Researcher: The target is a cupin type-2 domain-containing protein from Nitratiruptor.

Target sequence: MNLFEYELPKEDETFTTLYKRGSLEIVRIVSASLKEEKKFCDERDEWVVLLQGEATLRMREEVFCLKAGDTLVIPANTPHTLTSVSKGALWLAVHYDPKKCE

Starting minibinder: GSGSGPPFASPERQARALREVAAFLAMIARNLVRSGDMSEEEATELAFDVFDFLAENIFPDLSPEQREEARRLLERALRQ

Predicted complex (target, then binder):
């Protein structure tokens, strides 16, 4: 699969799972233009890299201005807000679910 | 200015991101072993499989030296 060949979503994001095994998942994310700030909170730990474009994200009381190549670790159950993003921004995320079923 | 192409992350920034994800993968592997989800051998194999996938498909422009440097960091982090 060519990770750099994708359709631009009409709105919000397109998530494409690239790898999944047990508690670990790798996704490609393509962002549309934002019309309003968007809030996220995931039960999983996340490492994310912005591969193309620019974005601004607010987490707790900090603002992160991301440009291509920048990374961020978002701990599980940590609310964060996407406040701006380039149309067609390309992200890669690695999710780890610390919570598991027996 | 002039002549700027579409900005994919520079090779330098890609190399830094690969080293950072190596540290993150090591932490995941330890957590998977500690939680009982995987044996140490399985978690190590998973970490390298994911690392190699990222290095080959997400960061294809890195030199062999840059890739090897990040891989050695992963190896060290997994052992300790």
């Amino acid at each position: 699969m060519n990770l750099f060949e994708y359709e631009l979503p009409k709105e919000d994001e397109t998530f494409t799972t690239l790898y999944k095994r047990g508690s670990l998942e790798i996704v490609r994310i393509v962002s549309a233009s934002l019309k309003e700030e968007k809030k996220f909170c995931d039960e999983r730990d996340e490492w994310v890299v912005l591969l193309q474009g620019e974005a601004t994200l607010r987490m707790r009381e900090e603002v992160f201005c991301l440009k291509a190549g920048d990374t961020l670790v978002i701990p599980a159950n940590t609310p964060h807000t996407l406040t701006s993003v380039s149309k067609g921004a390309l992200w890669l995320a690695v999710h780890y679910d610390p919570k598991k079923c027996e | 200015g002039s002549g700027s192409g579409p900005p994919f992350a520079s090779p330098e920034r890609q190399a830094r991101a690969l080293r950072e994800v190596a540290a993150f993968l090591a932490m995941i592997a330890r957590n998977l072993v500690r939680s009982g989800d995987m044996s140490e051998e399985e978690a190590t194999e998973l970490a390298f499989d994911v690392f190699d996938f990222l290095a080959e498909n997400i960061f294809p422009d890195l030199s062999p030296e840059q890739r090897e440097e990040a891989r050695r960091l992963l190896e060290r982090a997994l052992r300790q």

Modeller: All structures and binding effects here are computed predictions rather than measurements.

Researcher: What happens with the binder changes I28V and N31D?

Modeller: They are expected to help, and both enter the working design. In helix 1, the smaller Val28 keeps isoleucine's packing against target Leu24 and Tyr96. Asp31 still rests against Tyr96 and adds a hydrogen bond, a natural role for a carboxylate beside tyrosine. Elsewhere, binder Glu45 gains a salt bridge to target Arg21, while binder Ala9 loses a backbone hydrogen bond to target Leu51. Neither change can be credited alone.

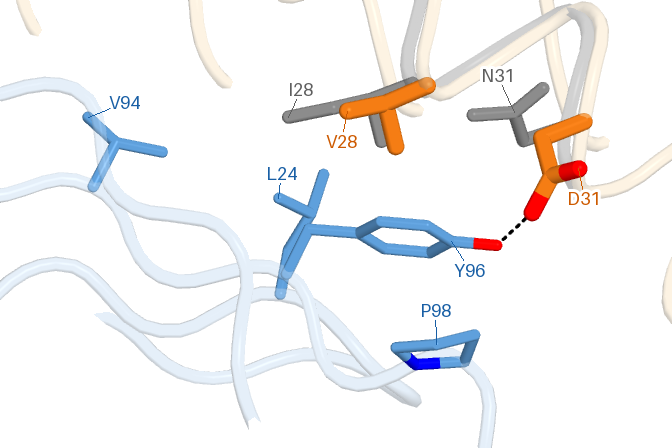
I28V and N31D near target Leu24 and Tyr96, with old side chains gray, new ones orange and target residues blue. Throughout, dashed lines are the polar contacts of just the one model drawn; the text follows the consensus of the predictions, so the two can differ.

Researcher: What about F24R with L54Y?

Modeller: The predicted effect is strongly negative. Binder Phe24 lies against target Asp45, Glu46, Trp47 and Val94, and Leu54 in helix 2 meets target Ile26. After the changes, the binder cannot be placed reliably. Arginine might seem suited to those acids, but losing the aromatic ring, crowding the site with tyrosine, or both could disrupt the hydrophobic fit.

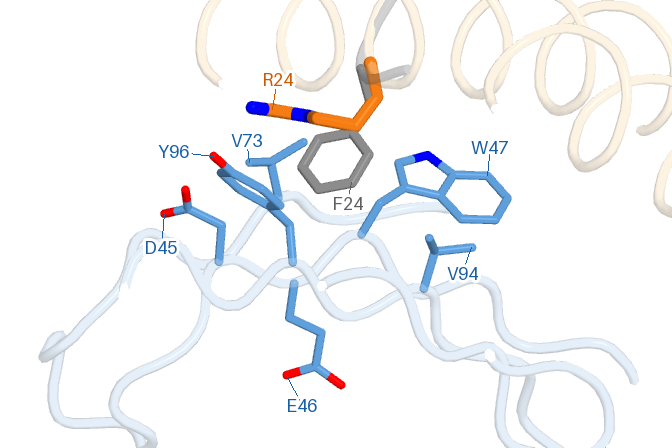
F24R, laid onto the earlier pose, near target Asp45, Glu46, Trp47 and Val94.

Researcher: And G3P with L54R?

Modeller: That pair is predicted to be highly deleterious, with no dependable binding arrangement. Gly3, in the binder's opening loop, only grazes target Phe4, whereas Leu54 sits against target Ile26. Putting a charge on that nonpolar surface is the likelier problem, though a stiffening proline could contribute.

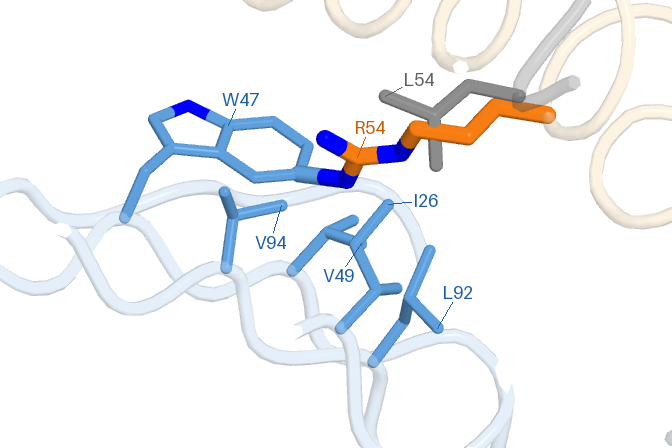
L54R near target Ile26, Leu92 and Val94.

Researcher: How does F24Y fare on its own?

Modeller: It is predicted to be neutral, so the working design keeps phenylalanine. Tyrosine retains target Trp47 and Val94, trading contact with Asp45 and Glu46 for Val73. Binder Pro6 also picks up a backbone hydrogen bond to target Gln52. The site seems to accept a similar ring, with no net reward for the hydroxyl.

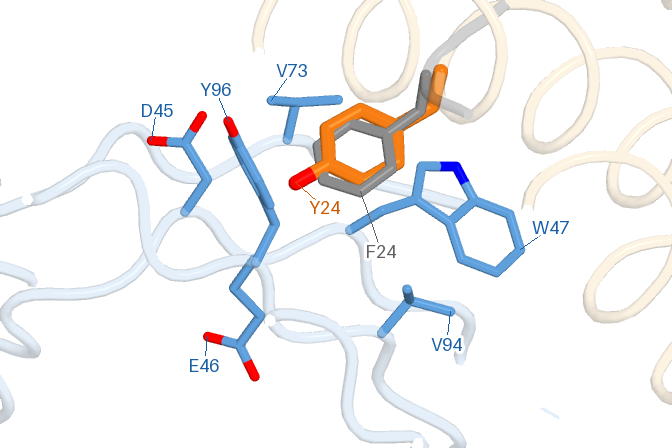
F24Y near target Asp45, Glu46, Trp47, Val73 and Val94.

Researcher: What do E45Y and F59V do?

Modeller: Together they are expected to hurt. Binder Glu45, in helix 2, gives up its salt bridge to target Arg21, and loop residue Phe59 loses a faint touch on target Trp47. Neither replacement makes lasting contact. The cost could come from the missing charge pair or from removing a large ring that may support the binder's fold.

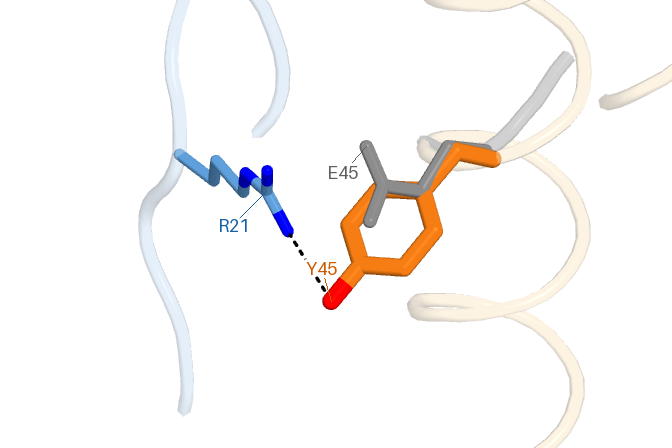
E45Y near target Arg21.

Researcher: Suppose we combine A9S and F59Y.

Modeller: The predicted effect is negative. In the binder's loops, Ser9 skims target Ala68 and Gly69 just as alanine does, and Tyr59 brushes Val49 as well as Trp47. Both add a hydroxyl without gaining a hydrogen bond to the target, but such small contact differences do not explain the result.

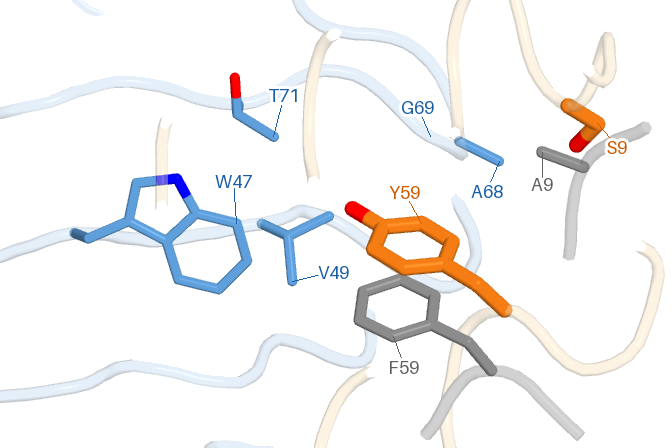
A9S and F59Y near target Trp47, Val49, Ala68 and Gly69.

Researcher: What about G5S and P6G?

Modeller: This candidate is predicted to be neutral and is not kept. Both positions lie in the binder's opening loop and have no stable contact with the target before or after, which probably explains their tolerance.

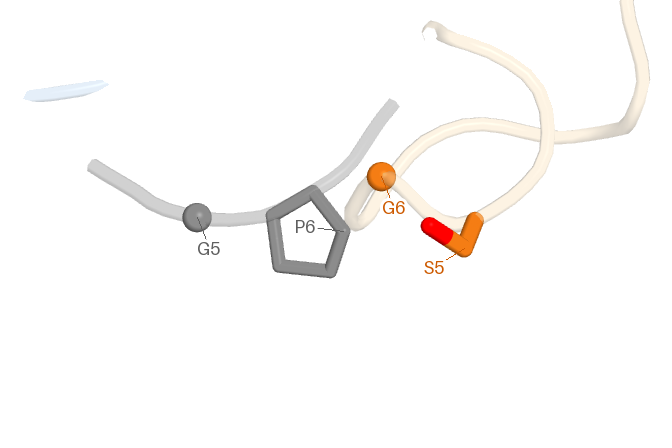
G5S and P6G, with the old binder laid onto the new pose and no target residue close enough to draw.

Researcher: How about A9V with L25R?

Modeller: They are expected to hurt badly, leaving the binder's placement uncertain. Binder Ala9 only skims target Ala68 and Gly69, and Leu25 in helix 1 just reaches target Leu24. Such light contacts say little about the cause. Valine may crowd the loop, or arginine may disturb packing between the binder's helices.

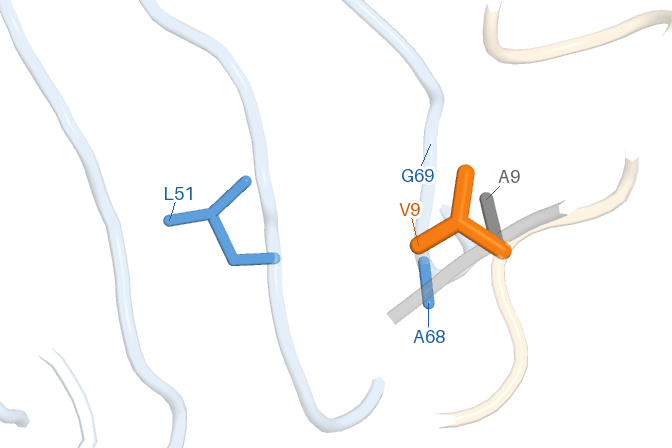
A9V near target Leu51, Ala68 and Gly69.

Researcher: And F8W with V21W?

Modeller: The prediction is strongly deleterious. Binder Phe8 nestles from its loop against target Phe4 and Leu51, while Val21 in helix 1 meets target Trp47. With the tryptophans, no reliable complex emerges. Either may be too bulky for an already filled space, especially the one replacing a small valine.

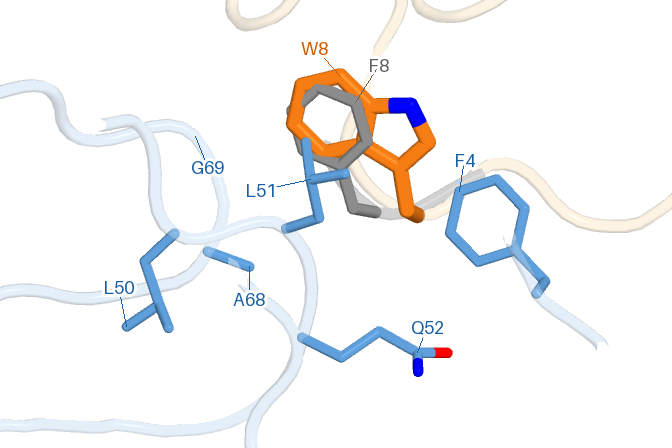
F8W near target Phe4, Leu51, Ala68 and Gly69.

Researcher: What comes of A17E and L25A?

Modeller: Their predicted effect is very negative, and the binder has no trustworthy position. Ala17 in helix 1 lightly touches target Trp47, Val49, Gly69 and Thr71. Glutamate would bring bulk and charge to that spot, close to the target's acidic Asp70. Shrinking binder Leu25 could also remove hydrophobic support, so the cause remains open.

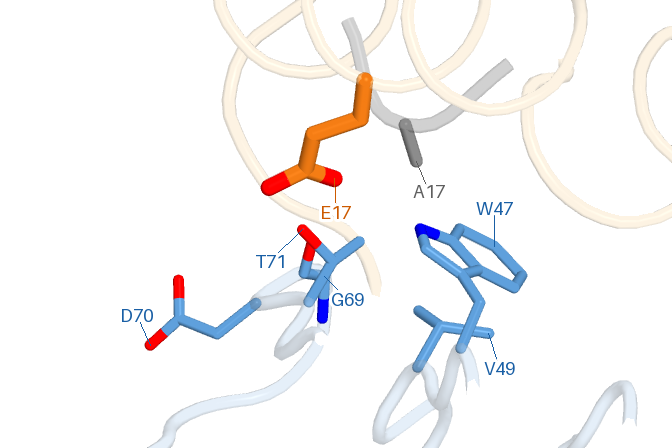
A17E near target Trp47, Val49, Gly69, Asp70 and Thr71.

Researcher: What does S35R do?

Modeller: It is predicted to be beneficial and joins the working design. Ser35 in helix 1 has no steady partner on the target. Arginine hydrogen-bonds to target Tyr96 and the backbone of Asp97 and Pro98, and lies along Pro98 and Lys99. Its reach and hydrogen-bond donors seem well suited to this loop, outweighing lost contacts between binder Asp37 and target Cys101 and between binder Ile58 and target Leu51.

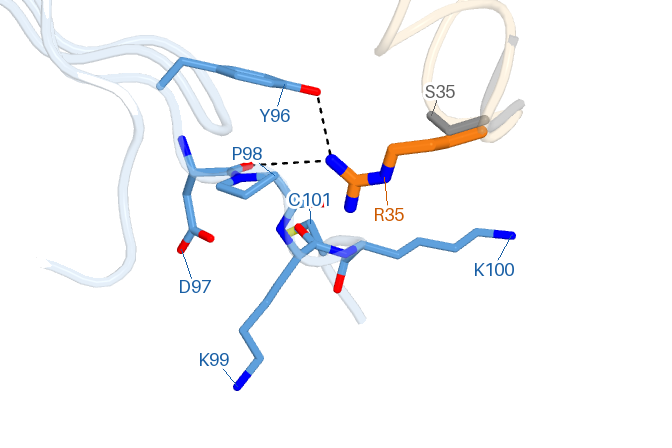
S35R near target Tyr96, Asp97, Pro98 and Lys99.

Researcher: And E45W?

Modeller: The predicted effect is neutral, so glutamate stays. By now binder Glu45 only brushes target Arg21, and tryptophan finds no lasting partner. There is apparently little to lose here in this working design, which cautions against blaming the earlier E45Y and F59V result on the salt bridge alone.

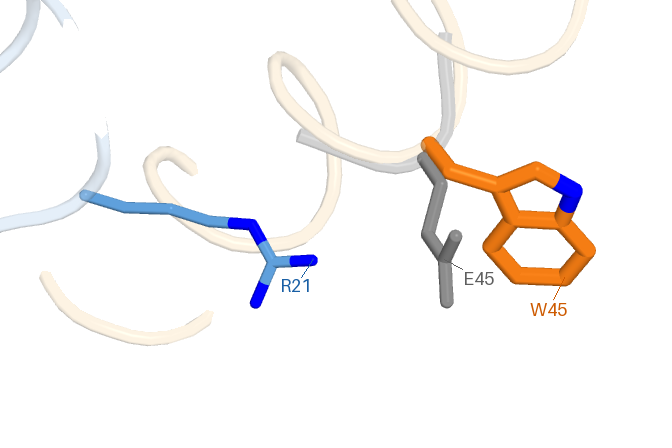
E45W near target Arg21.

Researcher: What about F24H with L25K?

Modeller: These are expected to hurt greatly, and no convincing placement remains. Histidine is smaller and more polar than binder Phe24, so it may cover target Trp47 and Val94 poorly. Lysine puts a charge where binder Leu25 grazes target Leu24. Every candidate replacing Leu25 so far is predicted to fare much worse, but each carries another change.

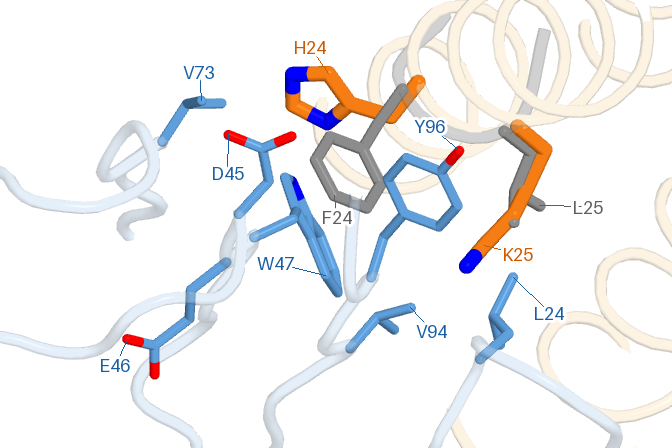
F24H and L25K, laid onto the earlier pose, near target Leu24, Trp47 and Val94.

Researcher: How does N57Y compare?

Modeller: It is expected to make little difference and is left out. Asn57 in helix 2 has a marginal contact with target Leu3, whereas tyrosine hydrogen-bonds to the backbone of target Met1. Meanwhile binder Arg35 swaps its hydrogen bond from target Tyr96 to Ser23. A new bond at a potentially mobile chain end may be worth little.

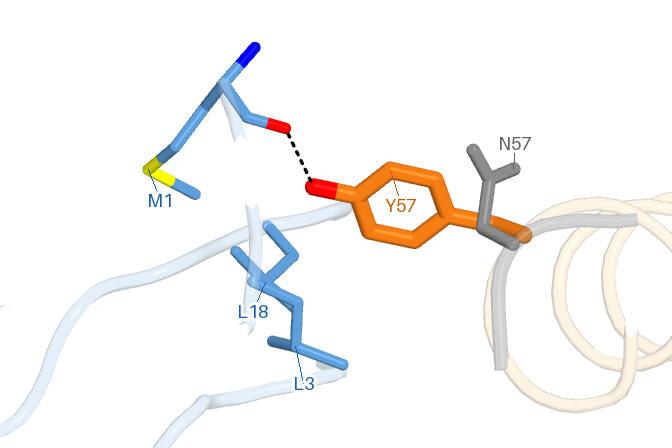
N57Y near target Met1, Leu3 and Leu18.

Researcher: What about R13K with I58V?

Modeller: The predicted effect is positive, and both go into the working design. Lys13 in helix 1 preserves arginine's salt bridge to target Asp70, adds packing against Gly69 and Asp70, and hydrogen-bonds to the Ala68 backbone. Val58 in helix 2 keeps isoleucine's contacts with target Leu3 and Leu92. Binder Asp37 also regains target Cys101. Lysine's slimmer tip may fit this turn better, though its contribution is not isolated.

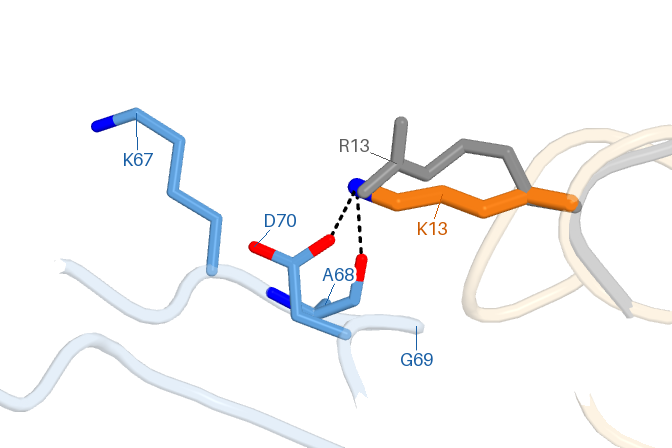
R13K near target Ala68, Gly69 and Asp70.

Researcher: And G5S alone?

Modeller: It is predicted to be neutral, and glycine stays. Neither residue holds onto the target from this binder loop position, consistent with the earlier G5S and P6G candidate.

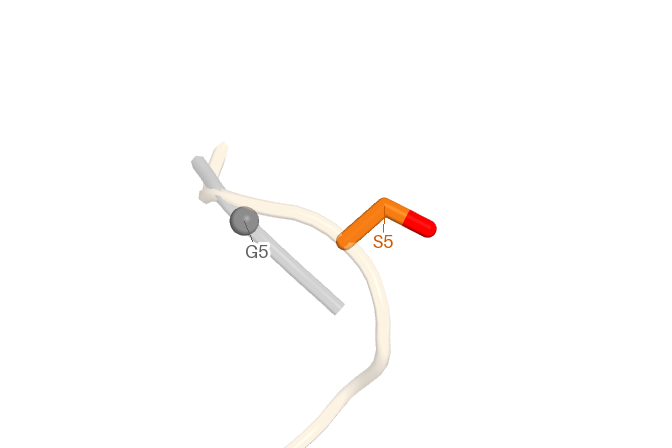
G5S, with no target residue close enough to draw.

Researcher: What happens with F8M and D37I?

Modeller: Overall the predicted effect is neutral, so neither is adopted. In the binder's loops, Met8 keeps target Phe4 but exchanges Leu51 and Gly69 for Glu5, and Ile37 meets target Tyr96 where aspartate meets Cys101. The binder shifts, losing Lys13's salt bridge to target Asp70 and Arg35's hydrogen bond to the target Pro98 backbone. The new packing may offset those losses.

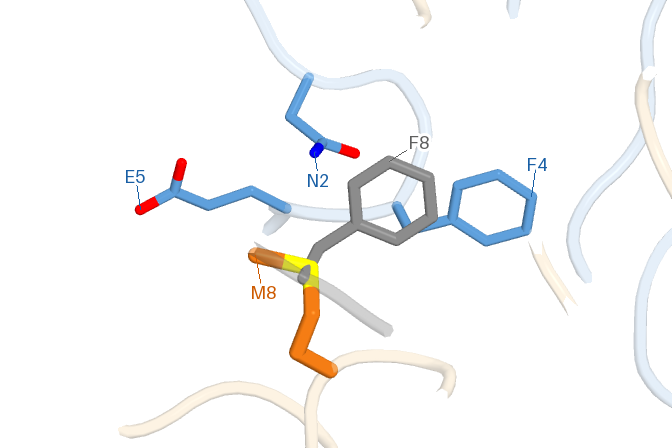
F8M, with the old binder laid onto the new pose, near target Asn2, Phe4 and Glu5.

Researcher: Which design is best overall?

Modeller: The one carrying R13K, I28V, N31D, S35R and I58V. It is predicted to bind far better than the start, with a confidently modelled interface.

Final sequence: GSGSGPPFASPEKQARALREVAAFLAMVARDLVRRGDMSEEEATELAFDVFDFLAENVFPDLSPEQREEARRLLERALRQ

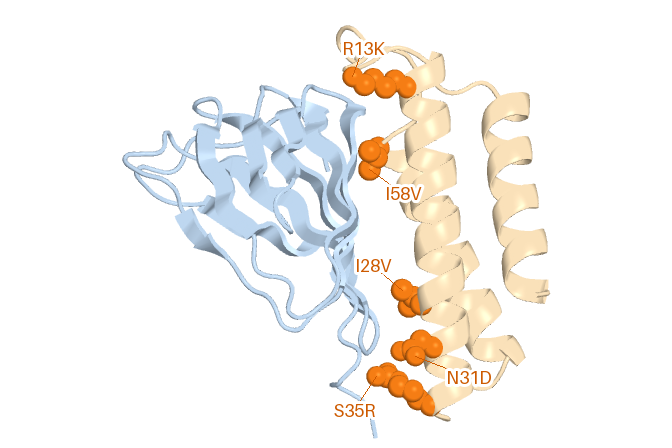
The whole final complex, with the target pale blue, the binder pale orange and side chains that differ from the start as orange spheres.

Researcher: What does this target want from a binder?

Modeller: The predictions favor a close-fitting hydrophobic center. On helix 1, that means phenylalanine or tyrosine at 24 against target Trp47 and Val94, with compact valines at 21 and 28. On helix 2, binder Val50, Phe53, Leu54 and Val58 cover target Leu3, Leu18, Tyr19, Ile26 and Leu92, while loop residue Phe8 meets target Phe4 and Leu51.

Around that center, they favor polar partners: binder Lys13 for target Asp70, Glu20 for Thr71, Asp49 for Arg21, Asp31 for Tyr96, and Arg35 for Tyr96 and the following loop. Only Arg35 has its predicted benefit isolated. Binder positions 5, 6 and 57, and 45 once Arg35 is present, appear tolerant.

The predictions argue against charge at binder positions 17, 24, 25 and 54, extra bulk at 21 and 54, and replacing Leu25 or Phe59, although all these warnings rest on paired changes.